# Tuning an antibody against a Planctomycetia mobile element protein

The surface our antibody covers is mostly helical, a patchwork of acidic and basic side chains with a few aromatic rings among them. It belongs to a mobile element protein from Planctomycetia, and the sequence we use may be just one domain.

Here is the target: MTAAAFYKLVLALWGEEWRPELRKLLEAHGHSYSRQSVWNWKAGKSPVPDPVAFILEAERKRRKEVSQSPDSTHQPRKEAP

And here is the starting antibody Fv: VH: QVQLQQPGTDLVKPGASVKLSCKASGYTFTDYDMHWVKQRPGQGLEWIGNIDPYNGNTNQNEKFKNKATLTVDKSSSTAYMHLSSLTSEDSAVYYCAIEKNEYLYWGQGTTLTVSS VL: DIVMTQSQKFMSTSVGDRVSVTCKASQNVQSFLAWYQQKPGQSPKALIYSASKRASGVPDRFTGSGSGTDFTLTISDVQSEDLTEYFCEQRYDPRFTFGGGTKLEIK

Predicted structure:
Amino acid sequence: MTAAAFYKLVLALWGEEWRPELRKLLEAHGHSYSRQSVWNWKAGKSPVPDPVAFILEAERKRRKEVSQSPDSTHQPRKEAP
Amino acid sequence: QVQLQQPGTDLVKPGASVKLSCKASGYTFTDYDMHWVKQRPGQGLEWIGNIDPYNGNTNQNEKFKNKATLTVDKSSSTAYMHLSSLTSEDSAVYYCAIEKNEYLYWGQGTTLTVSS
Amino acid sequence: DIVMTQSQKFMSTSVGDRVSVTCKASQNVQSFLAWYQQKPGQSPKALIYSASKRASGVPDRFTGSGSGTDFTLTISDVQSEDLTEYFCEQRYDPRFTFGGGTKLEIK
């Protein structure tokens, strides 16, 4: 996962609140990273760890599945091609 | 909406110490680092350091290592900066700020005057 | 430390003009640069982040450009309230550093 992809994804998931929300998500999966480490991922100074990339992609998929619940099948996706 | 409340002014004598406060509201206090910045007329803005209110960890500009001590009180959502051994060089406006959305949200600033 | 330089401390302009404020970083900061406006007796207010993105509520007449080491804040159609001071800030290194400031004055 590139720094640009990481940043685009966290903004898509949480907008302005992405830093504390990412911390909460990672801690719920048993990972504790300093704010410096997160800063370095966004800046491209250090690569995004594979566990972090996996957790983020899983959260993105989970949110798509929830937003597409059977009760909401008549709602078109906002970003349909 | 982020609000950072700082006392407007403080007047102190050389050699004394002072504890500057920054009371936060409109967000979860432990979610963002609190930064402190010094501004003197004609000398611009200097980053002093930051504190993570979640765990109390600090990073400081080496220039201020022995001048400033950063602390927080989670129960009151208040950050503190203790300045020691004050001299006229410490006369400045001191801002607290949080980093959110790739830029700083600033407090009102405290004007500190160190005068004999 | 990353040194941020605003080579012009004062610039003269008129209401309705287009003016550009420059900022140079001592090393590559990519696009991790913000611009702040500071009116006399007030705290700084964010205008631009990530070199070119407007902060919430900032009018379209403020635009940012550049990457790497050379950055520009452009004010189109200068208003009287814009005649104040502007600072750049690098955010590539979490030990933030600021430009010395540029004060826009009436011509």
């Amino acid at each position: 996962m590139t720094a640009a992809a990481f940043y685009k994804l966290v903004l898509a998931l949480w907008g302005e609140e992405w830093r504390p929300e990412l911390r909460k998500l990672l801690e719920a999966h048993g990972h504790s990273y300093s704010r410096q480490s997160v800063w370095n991922w966004k800046a491209g100074k250090s690569p995004v760890p594979d566990p972090v990339a996996f957790i983020l992609e899983a959260e993105r998929k989970r949110r798509k599945e929830v937003s597409q619940s059977p009760d909401s099948t008549h709602q078109p996706r906002k970003e349909a091609p | 909406q982020v609000q950072l409340q700082q006392p407007g002014t403080d007047l102190v004598k050389p050699g004394a110490s002072v504890k500057l406060s920054c009371k936060a509201s409109g967000y979860t206090f432990t979610d963002y680092d609190m930064h402190w910045v010094k501004q003197r007329p004609g000398q611009g803005l200097e980053w002093i350091g930051n504190i993570d209110p979640y765990n109390g960890n600090t990073n400081q500009n080496e220039k201020f290592k022995n001048k400033a001590t950063l602390t927080v009180d989670k129960s009151s959502s208040t950050a503190y900066m203790h300045l020691s051994s004050l001299t006229s060089e410490d006369s400045a406006v001191y801002y607290c700020a949080i980093e959110k959305n790739e830029y700083l949200y600033w407090g009102q600033g405290t004007t500190l005057t160190v005068s004999s | 430390d990353i040194v941020m330089t605003q080579s012009q401390k004062f610039m003269s302009t008129s209401v309705g003009d287009r003016v550009s404020v420059t900022c140079k970083a001592s090393q590559n900061v990519q696009s991790f640069l913000a611009w702040y406006q500071q009116k006399p007796g007030q705290s700084p207010k964010a205008l631009i982040y990530s070199a070119s993105k407007r902060a919430s509520g900032v009018p379209d007449r403020f635009t940012g450009s550049g990457s790497g080491t050379d950055f520009t804040l452009t004010i189109s159609d200068v208003q009287s309230e814009d005649l104040t001071e502007y600072f750049c800030e690098q955010r590539y290194d979490p030990r933030f550093t600021f430009g010395g400031g540029t004060k826009l004055e009436i011509k």

Structures and outcomes alike are computed, with each effect judged by comparing predicted interfaces, so nothing here is measured. Antibody residues carry HC or LC, for heavy or light chain, and are numbered sequentially along each chain. Residues without that label belong to the target. In each round, a script mutates the best design so far, the working design, and we compare the two.

## 1. HC Asp33 to Phe and HC Tyr54 to Glu

We begin with HC Asp33 to Phe and HC Tyr54 to Glu, and predicted binding is sharply reduced. Originally, HC Asp33 in CDR-H1 forms a salt bridge with Arg35, while HC Tyr54 in CDR-H2 rests against Arg23. The variant cannot be placed reliably on the target. Phenylalanine cannot supply that salt bridge, a plausible cost, but either mutation could be responsible. We keep neither.

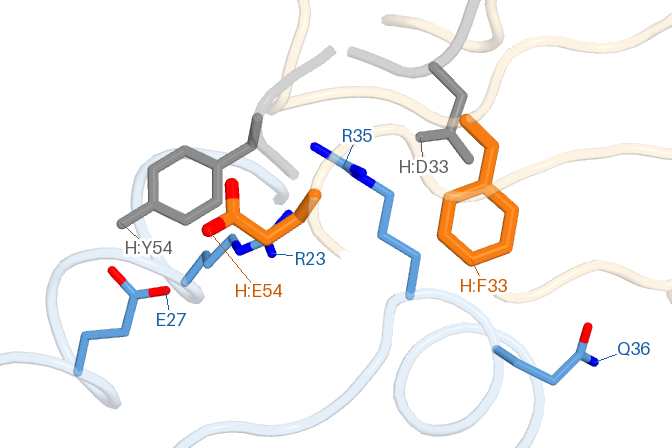
HC Asp33 to Phe and HC Tyr54 to Glu near Arg23, Glu27, Arg35 and Gln36, with old side chains gray, new ones orange and target residues blue. Only one of the repeated predictions is pictured each time, with dashes for its possible hydrogen bonds; the discussion ignores those that don't recur across predictions.

## 2. HC Tyr32 to Gly and LC Pro94 to Asn

With HC Tyr32 to Gly and LC Pro94 to Asn, predicted binding is essentially unchanged. In CDR-H1, the tyrosine's hydrogen bond to Glu17 and contact with Pro20 disappear, and glycine only grazes Arg35. In CDR-L3, asparagine keeps the proline's contact with Trp39 and adds Gln36. The effects may be small, or they may cancel. The working design stays.

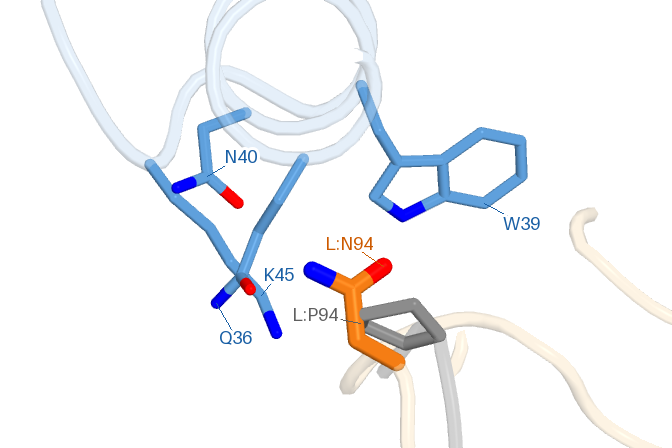
LC Pro94 to Asn, with Gln36, Trp39, Asn40 and Lys45.

## 3. LC Asp93 to Ala

LC Asp93 to Ala is computed to be unfavorable. This CDR-L3 aspartate only brushes Trp39 and Lys45, yet the alanine variant has no dependable modelled placement. Such light contacts hardly explain the result, though negative charge near Lys45 may help. We keep aspartate.

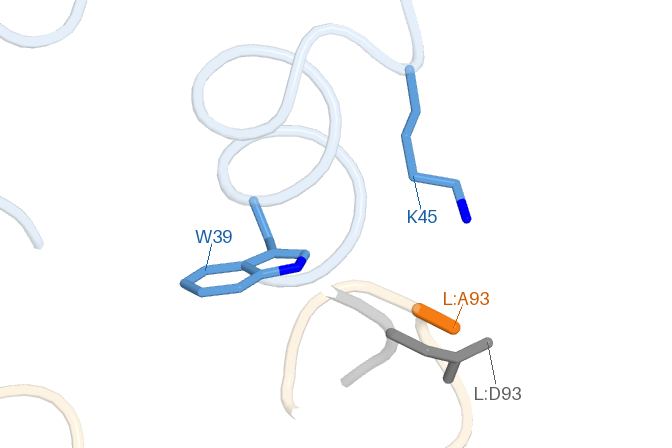
LC Asp93 to Ala beside Trp39 and Lys45.

## 4. LC Asp93 to Glu

At the same position, LC Asp93 to Glu leaves predicted affinity about level. The longer acid reaches Lys45 and makes a salt bridge where aspartate has only a glancing contact. Taken with alanine, this suggests that the charge matters more than the reach. Aspartate stays.

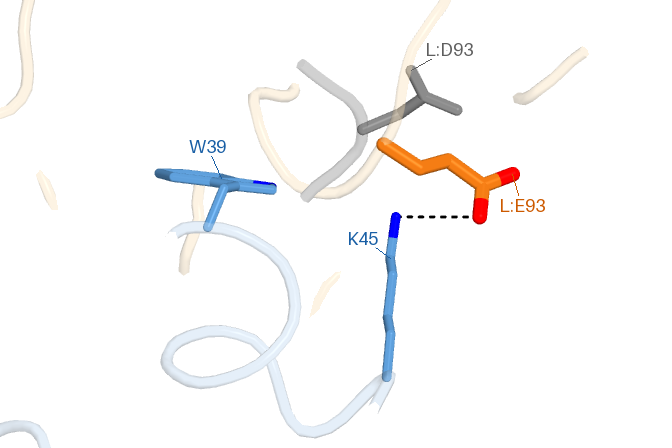
LC Asp93 to Glu beside Trp39 and Lys45.

## 5. HC Tyr54 to Lys

Next comes HC Tyr54 to Lys, and predicted affinity rises. Like tyrosine, lysine lies along Arg23, although it now brings two positive charges close together. It also forms a new salt bridge with Glu27, which apparently outweighs that repulsion. Lysine enters the working design.

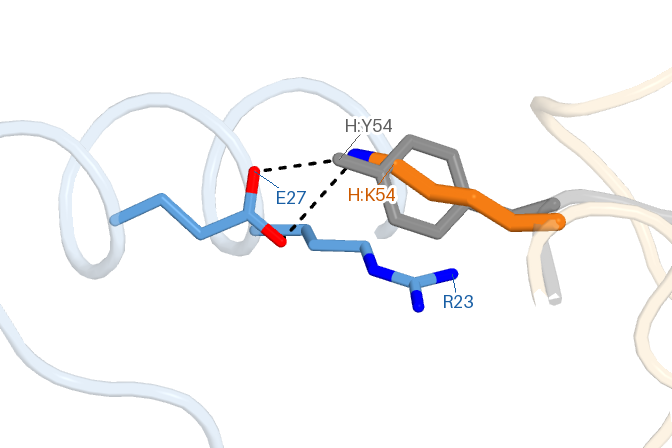
HC Tyr54 to Lys, with Arg23 and Glu27.

## 6. HC Glu99 to Asp

When we take HC Glu99 to Asp in CDR-H3, predicted binding is greatly improved. Glutamate makes a salt bridge with Arg19 and leans on Trp39; aspartate gives up that bridge and only skims Trp39. The backbone of LC Tyr92 also loses its hydrogen bond to Trp39. These losses do not explain the gain. Perhaps a shorter side chain lets the surrounding loops settle better. We carry aspartate forward.

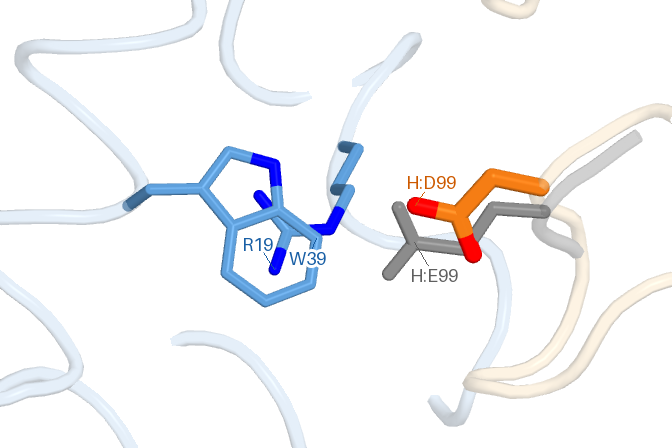
HC Glu99 to Asp, with Arg19 and Trp39.

## 7. HC Glu102 to Asp

The same shortening further along CDR-H3, HC Glu102 to Asp, is inferior by the score. In the working design, the glutamate hydrogen-bonds to Trp18 and pairs with Lys42. Aspartate keeps the salt bridge but bonds to Tyr7 instead, while LC Phe32 gains contact with Ala43. The reach to Trp18 seems worth having, and glutamate remains.

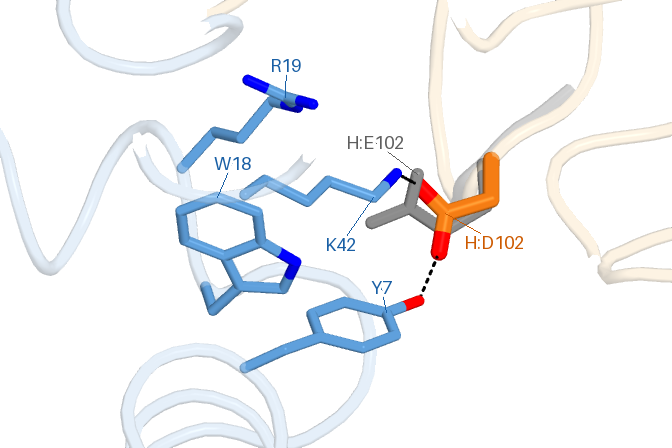
HC Glu102 to Asp among Tyr7, Trp18, Arg19 and Lys42.

## 8. HC Asp33 to Lys

With HC Asp33 to Lys, predicted affinity falls steeply. The aspartate lies against Arg35 and balances its charge, whereas lysine would confront it with another positive charge. No trustworthy arrangement of the complex emerges. As with phenylalanine in round 1, losing the acid is a likely cause, and this time the mutation stands alone. We retain aspartate.

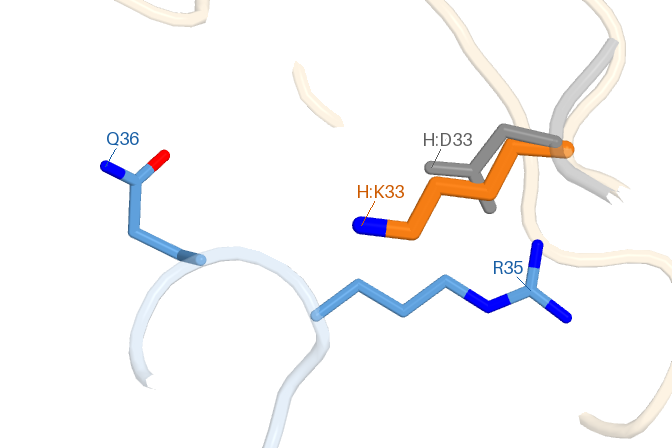
HC Asp33 to Lys, laid onto the earlier design's pose, with Arg35 and Gln36.

## 9. HC Asn57 to Glu and HC Glu102 to Asp

Pairing HC Asn57 to Glu with HC Glu102 to Asp is computed to be unfavorable. In CDR-H2, HC Asn57 has no consistent partner, but glutamate engages Arg35 through a salt bridge and a backbone hydrogen bond. HC Asp102 again trades Trp18 for Tyr7. Since that mutation is unfavorable alone, it probably explains the decline, and the new Arg35 contacts do not rescue it. We drop the pair.

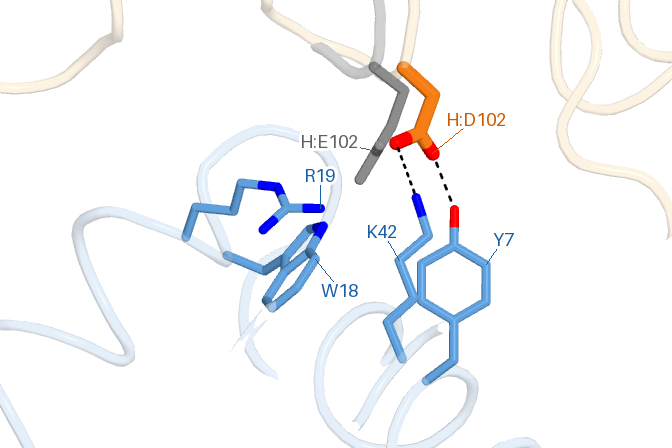
HC Glu102 to Asp, with Tyr7, Trp18, Arg19 and Lys42.

## 10. HC Asn57 to Glu and HC Asn101 to Ser

Combining HC Asn57 to Glu with HC Asn101 to Ser is superior by the score. HC Glu57 makes the same two bonds to Arg35. In CDR-H3, where asparagine rests on Glu16, the smaller serine nestles against Glu17, Trp18 and Arg19, hydrogen-bonding to the backbone of the latter two.

The neighbors adjust too. HC Lys100 closes on Glu17, and HC Glu102 settles against Leu11 and Trp18 while releasing Lys42. LC Tyr49 loses a hydrogen bond to Glu16. A snugger loop and another acid at Arg35 could both help, and we cannot divide the credit. Both mutations join the working design.

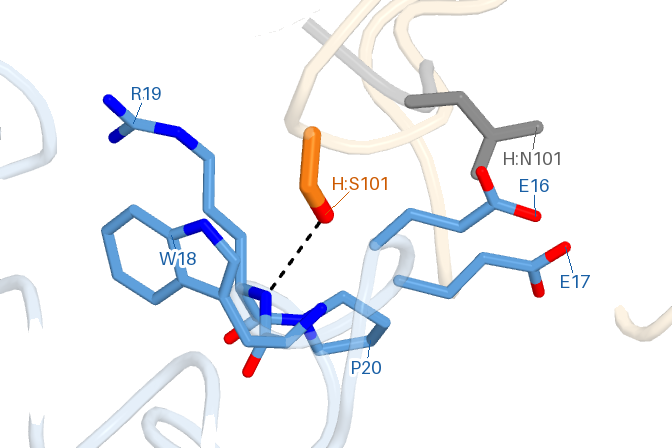
HC Asn101 to Ser, with Glu16, Glu17, Trp18, Arg19 and Pro20.

## 11. LC Asp93 to Gly

For LC Asp93 to Gly, predicted binding is reduced. By now the aspartate has its own salt bridge with Lys45, and glycine leaves only a faint touch on Trp39. Across the interface, HC Ser101 loses its hold on Glu17 and Trp18, while the HC Glu102 bridge to Lys42 and the LC Tyr49 bond to Glu16 return. Alanine, glutamate and glycine together suggest a preference for an acid, so we keep it.

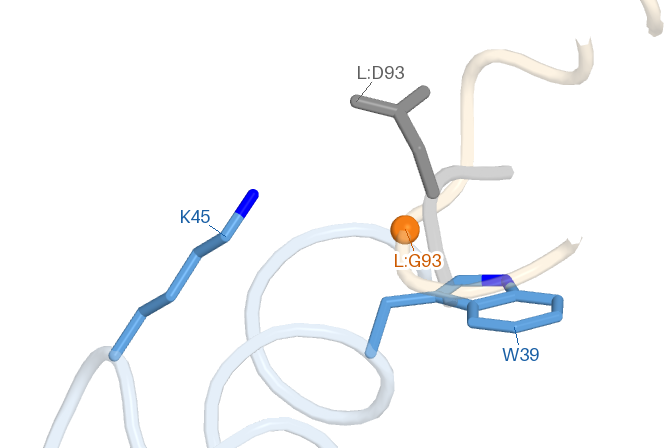
LC Asp93 to Gly beside Trp39 and Lys45.

## 12. HC Thr58 to Tyr and HC Asp99 to Gln

Predicted affinity falls a long way with HC Thr58 to Tyr and HC Asp99 to Gln. Old and new side chains alike make only marginal contacts, with Arg35 from HC position 58 and with Arg19 and Trp39 from HC position 99. Nearby, HC Ser101 leaves Glu17, and HC Glu102 exchanges Leu11 and Glu16 for Lys42. Glutamine restores the length removed in round 6, which may unsettle CDR-H3, but the tyrosine could also be at fault. Neither is kept.

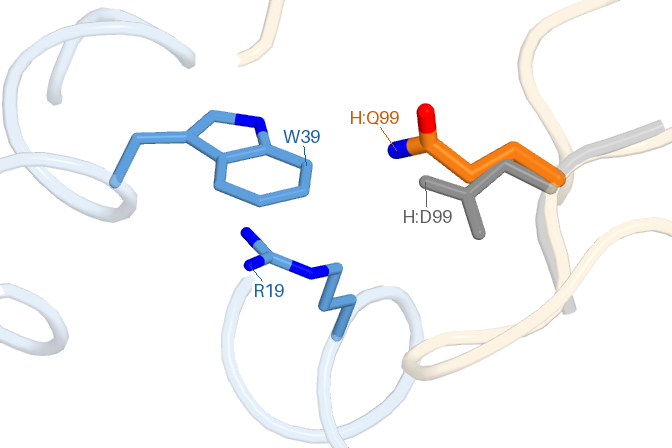
HC Asp99 to Gln, with Arg19 and Trp39.

## 13. HC Ser101 to Asp and LC Phe96 to Trp

HC Ser101 to Asp together with LC Phe96 to Trp is computed to be strongly unfavorable. The serine fits against Glu17, Trp18 and Arg19, and the CDR-L3 phenylalanine against Trp39; the variant's position on the target is uncertain. Aspartate might be repelled by Glu16 and Glu17, or the larger ring might crowd Trp39. We cannot tell which, and we discard both.

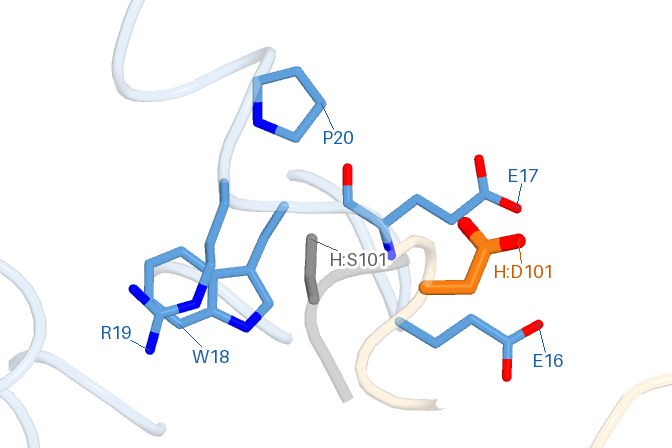
HC Ser101 to Asp, laid onto the earlier design's pose, with Glu16, Glu17, Trp18, Arg19 and Pro20.

## 14. HC Tyr32 to Arg

After HC Tyr32 to Arg, predicted binding holds roughly steady. A salt bridge replaces the hydrogen bond to Glu17, and the Pro20 contact goes. HC Ser101 gains a bond to the Glu16 backbone, but CDR-H3 loses some close contact with Glu16 and Glu17. It looks like an even trade, so tyrosine stays.

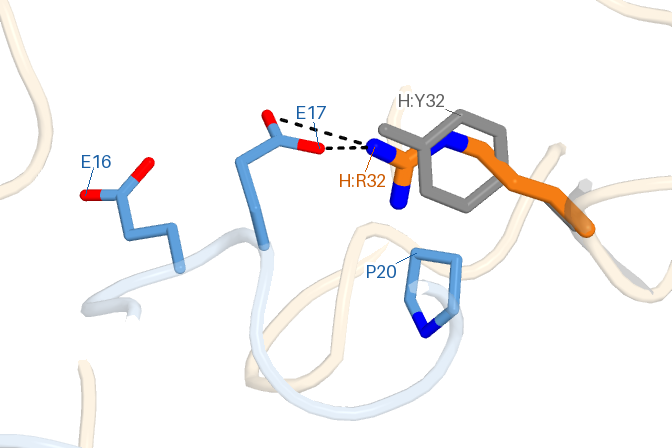
HC Tyr32 to Arg near Glu16, Glu17 and Pro20.

## 15. HC Ser101 to Pro

HC Ser101 to Pro is far inferior by the score. Proline still sits against Glu17, Trp18 and Arg19, but both hydrogen bonds to the target's backbone vanish. It has neither a hydroxyl nor a backbone NH to donate, and it restricts the loop's shape. Filling this space is apparently not enough, and we keep serine.

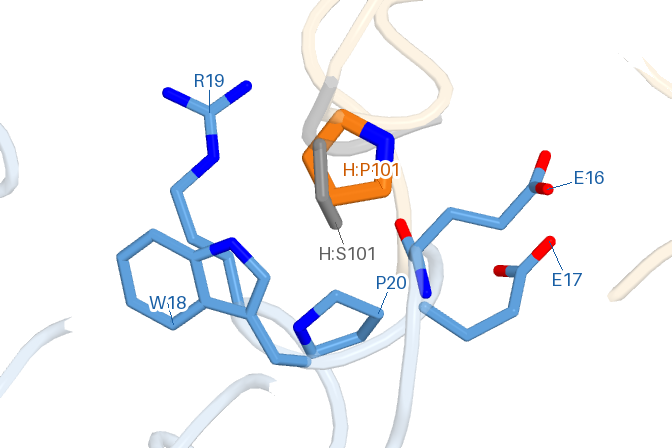
HC Ser101 to Pro, with Glu16, Glu17, Trp18, Arg19 and Pro20.

## 16. LC Gln30 to Tyr

With LC Gln30 to Tyr in CDR-L1, predicted binding is heavily reduced. Glutamine hydrogen-bonds to the backbone of Ala43, whereas tyrosine finds no lasting partner. HC Ser101 also slips from Glu17 and Trp18. Bonds gained from HC Asp31 to Arg35, HC Glu102 to Lys42 and LC Tyr49 to Glu16 do not compensate. The glutamine may help position the whole antibody, and it stays.

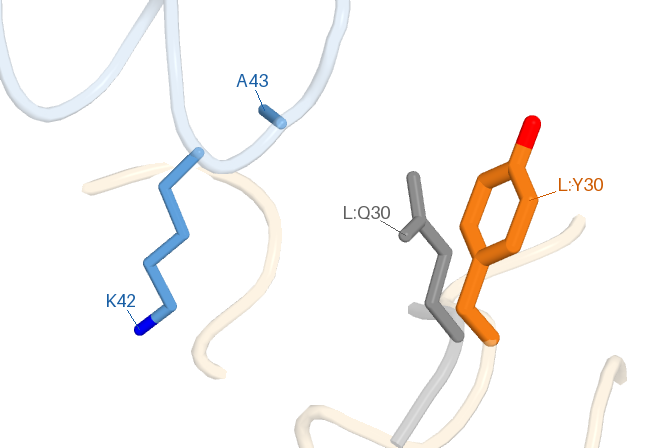
LC Gln30 to Tyr beside Lys42 and Ala43.

## 17. HC Asn59 to Tyr

HC Asn59 to Tyr leaves predicted affinity much as it is. This CDR-H2 asparagine just grazes Arg35, and tyrosine adds only a similarly light touch on Gln36. There seems to be room for a ring but little for it to grip. We keep asparagine.

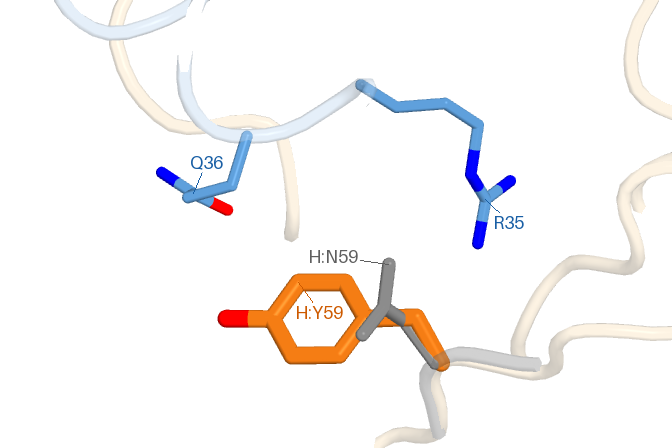
HC Asn59 to Tyr near Arg35 and Gln36.

## What this target wants from a binder

The best design is the one from round 10, carrying HC Tyr54 to Lys, HC Asn57 to Glu, HC Glu99 to Asp and HC Asn101 to Ser. Its predicted binding is greatly improved over the start, and its interface is modelled with confidence.

Here is its sequence: VH: QVQLQQPGTDLVKPGASVKLSCKASGYTFTDYDMHWVKQRPGQGLEWIGNIDPKNGETNQNEKFKNKATLTVDKSSSTAYMHLSSLTSEDSAVYYCAIDKSEYLYWGQGTTLTVSS VL: DIVMTQSQKFMSTSVGDRVSVTCKASQNVQSFLAWYQQKPGQSPKALIYSASKRASGVPDRFTGSGSGTDFTLTISDVQSEDLTEYFCEQRYDPRFTFGGGTKLEIK

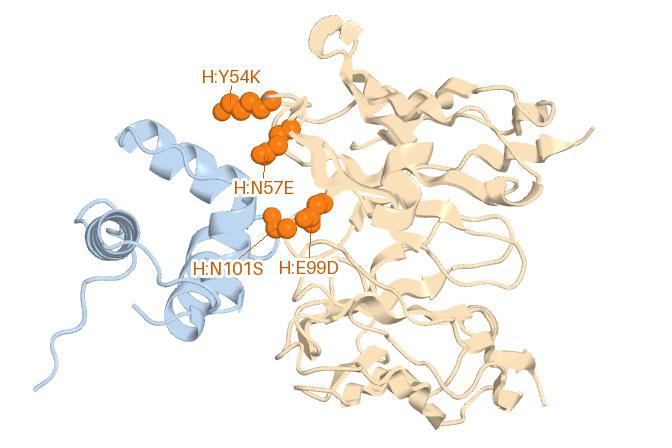
The final complex, with the target pale blue, the binder pale orange and side chains that differ from the start as orange spheres.

The predictions favor matching the target's charges locally. HC Asp33 and HC Glu57 surround Arg35, HC Asp52 pairs with Arg23, and an acid at LC position 93 faces Lys45. In the other direction, HC Lys54 reaches Glu27 and HC Lys100 meets Glu17. The evidence for HC Glu57 comes only from paired mutations, and HC Asp52 and HC Lys100 are untested.

In CDR-H3, the predictions favor a short acid at HC position 99, a small hydrogen-bond donor at 101 for the backbone of Trp18 and Arg19, and a glutamate at 102 long enough to reach Trp18. On the light chain, LC Gln30 holds the Ala43 backbone, while LC Pro94 and LC Phe96 give Trp39 a nonpolar surface. HC positions 32 and 59 appear more forgiving.

The computed results warn against positive charge at HC position 33, proline at HC position 101, tyrosine at LC position 30, and removing the acid at LC position 93. They also caution against judging by salt bridges alone, since the largest predicted gain comes from a mutation that gives one up.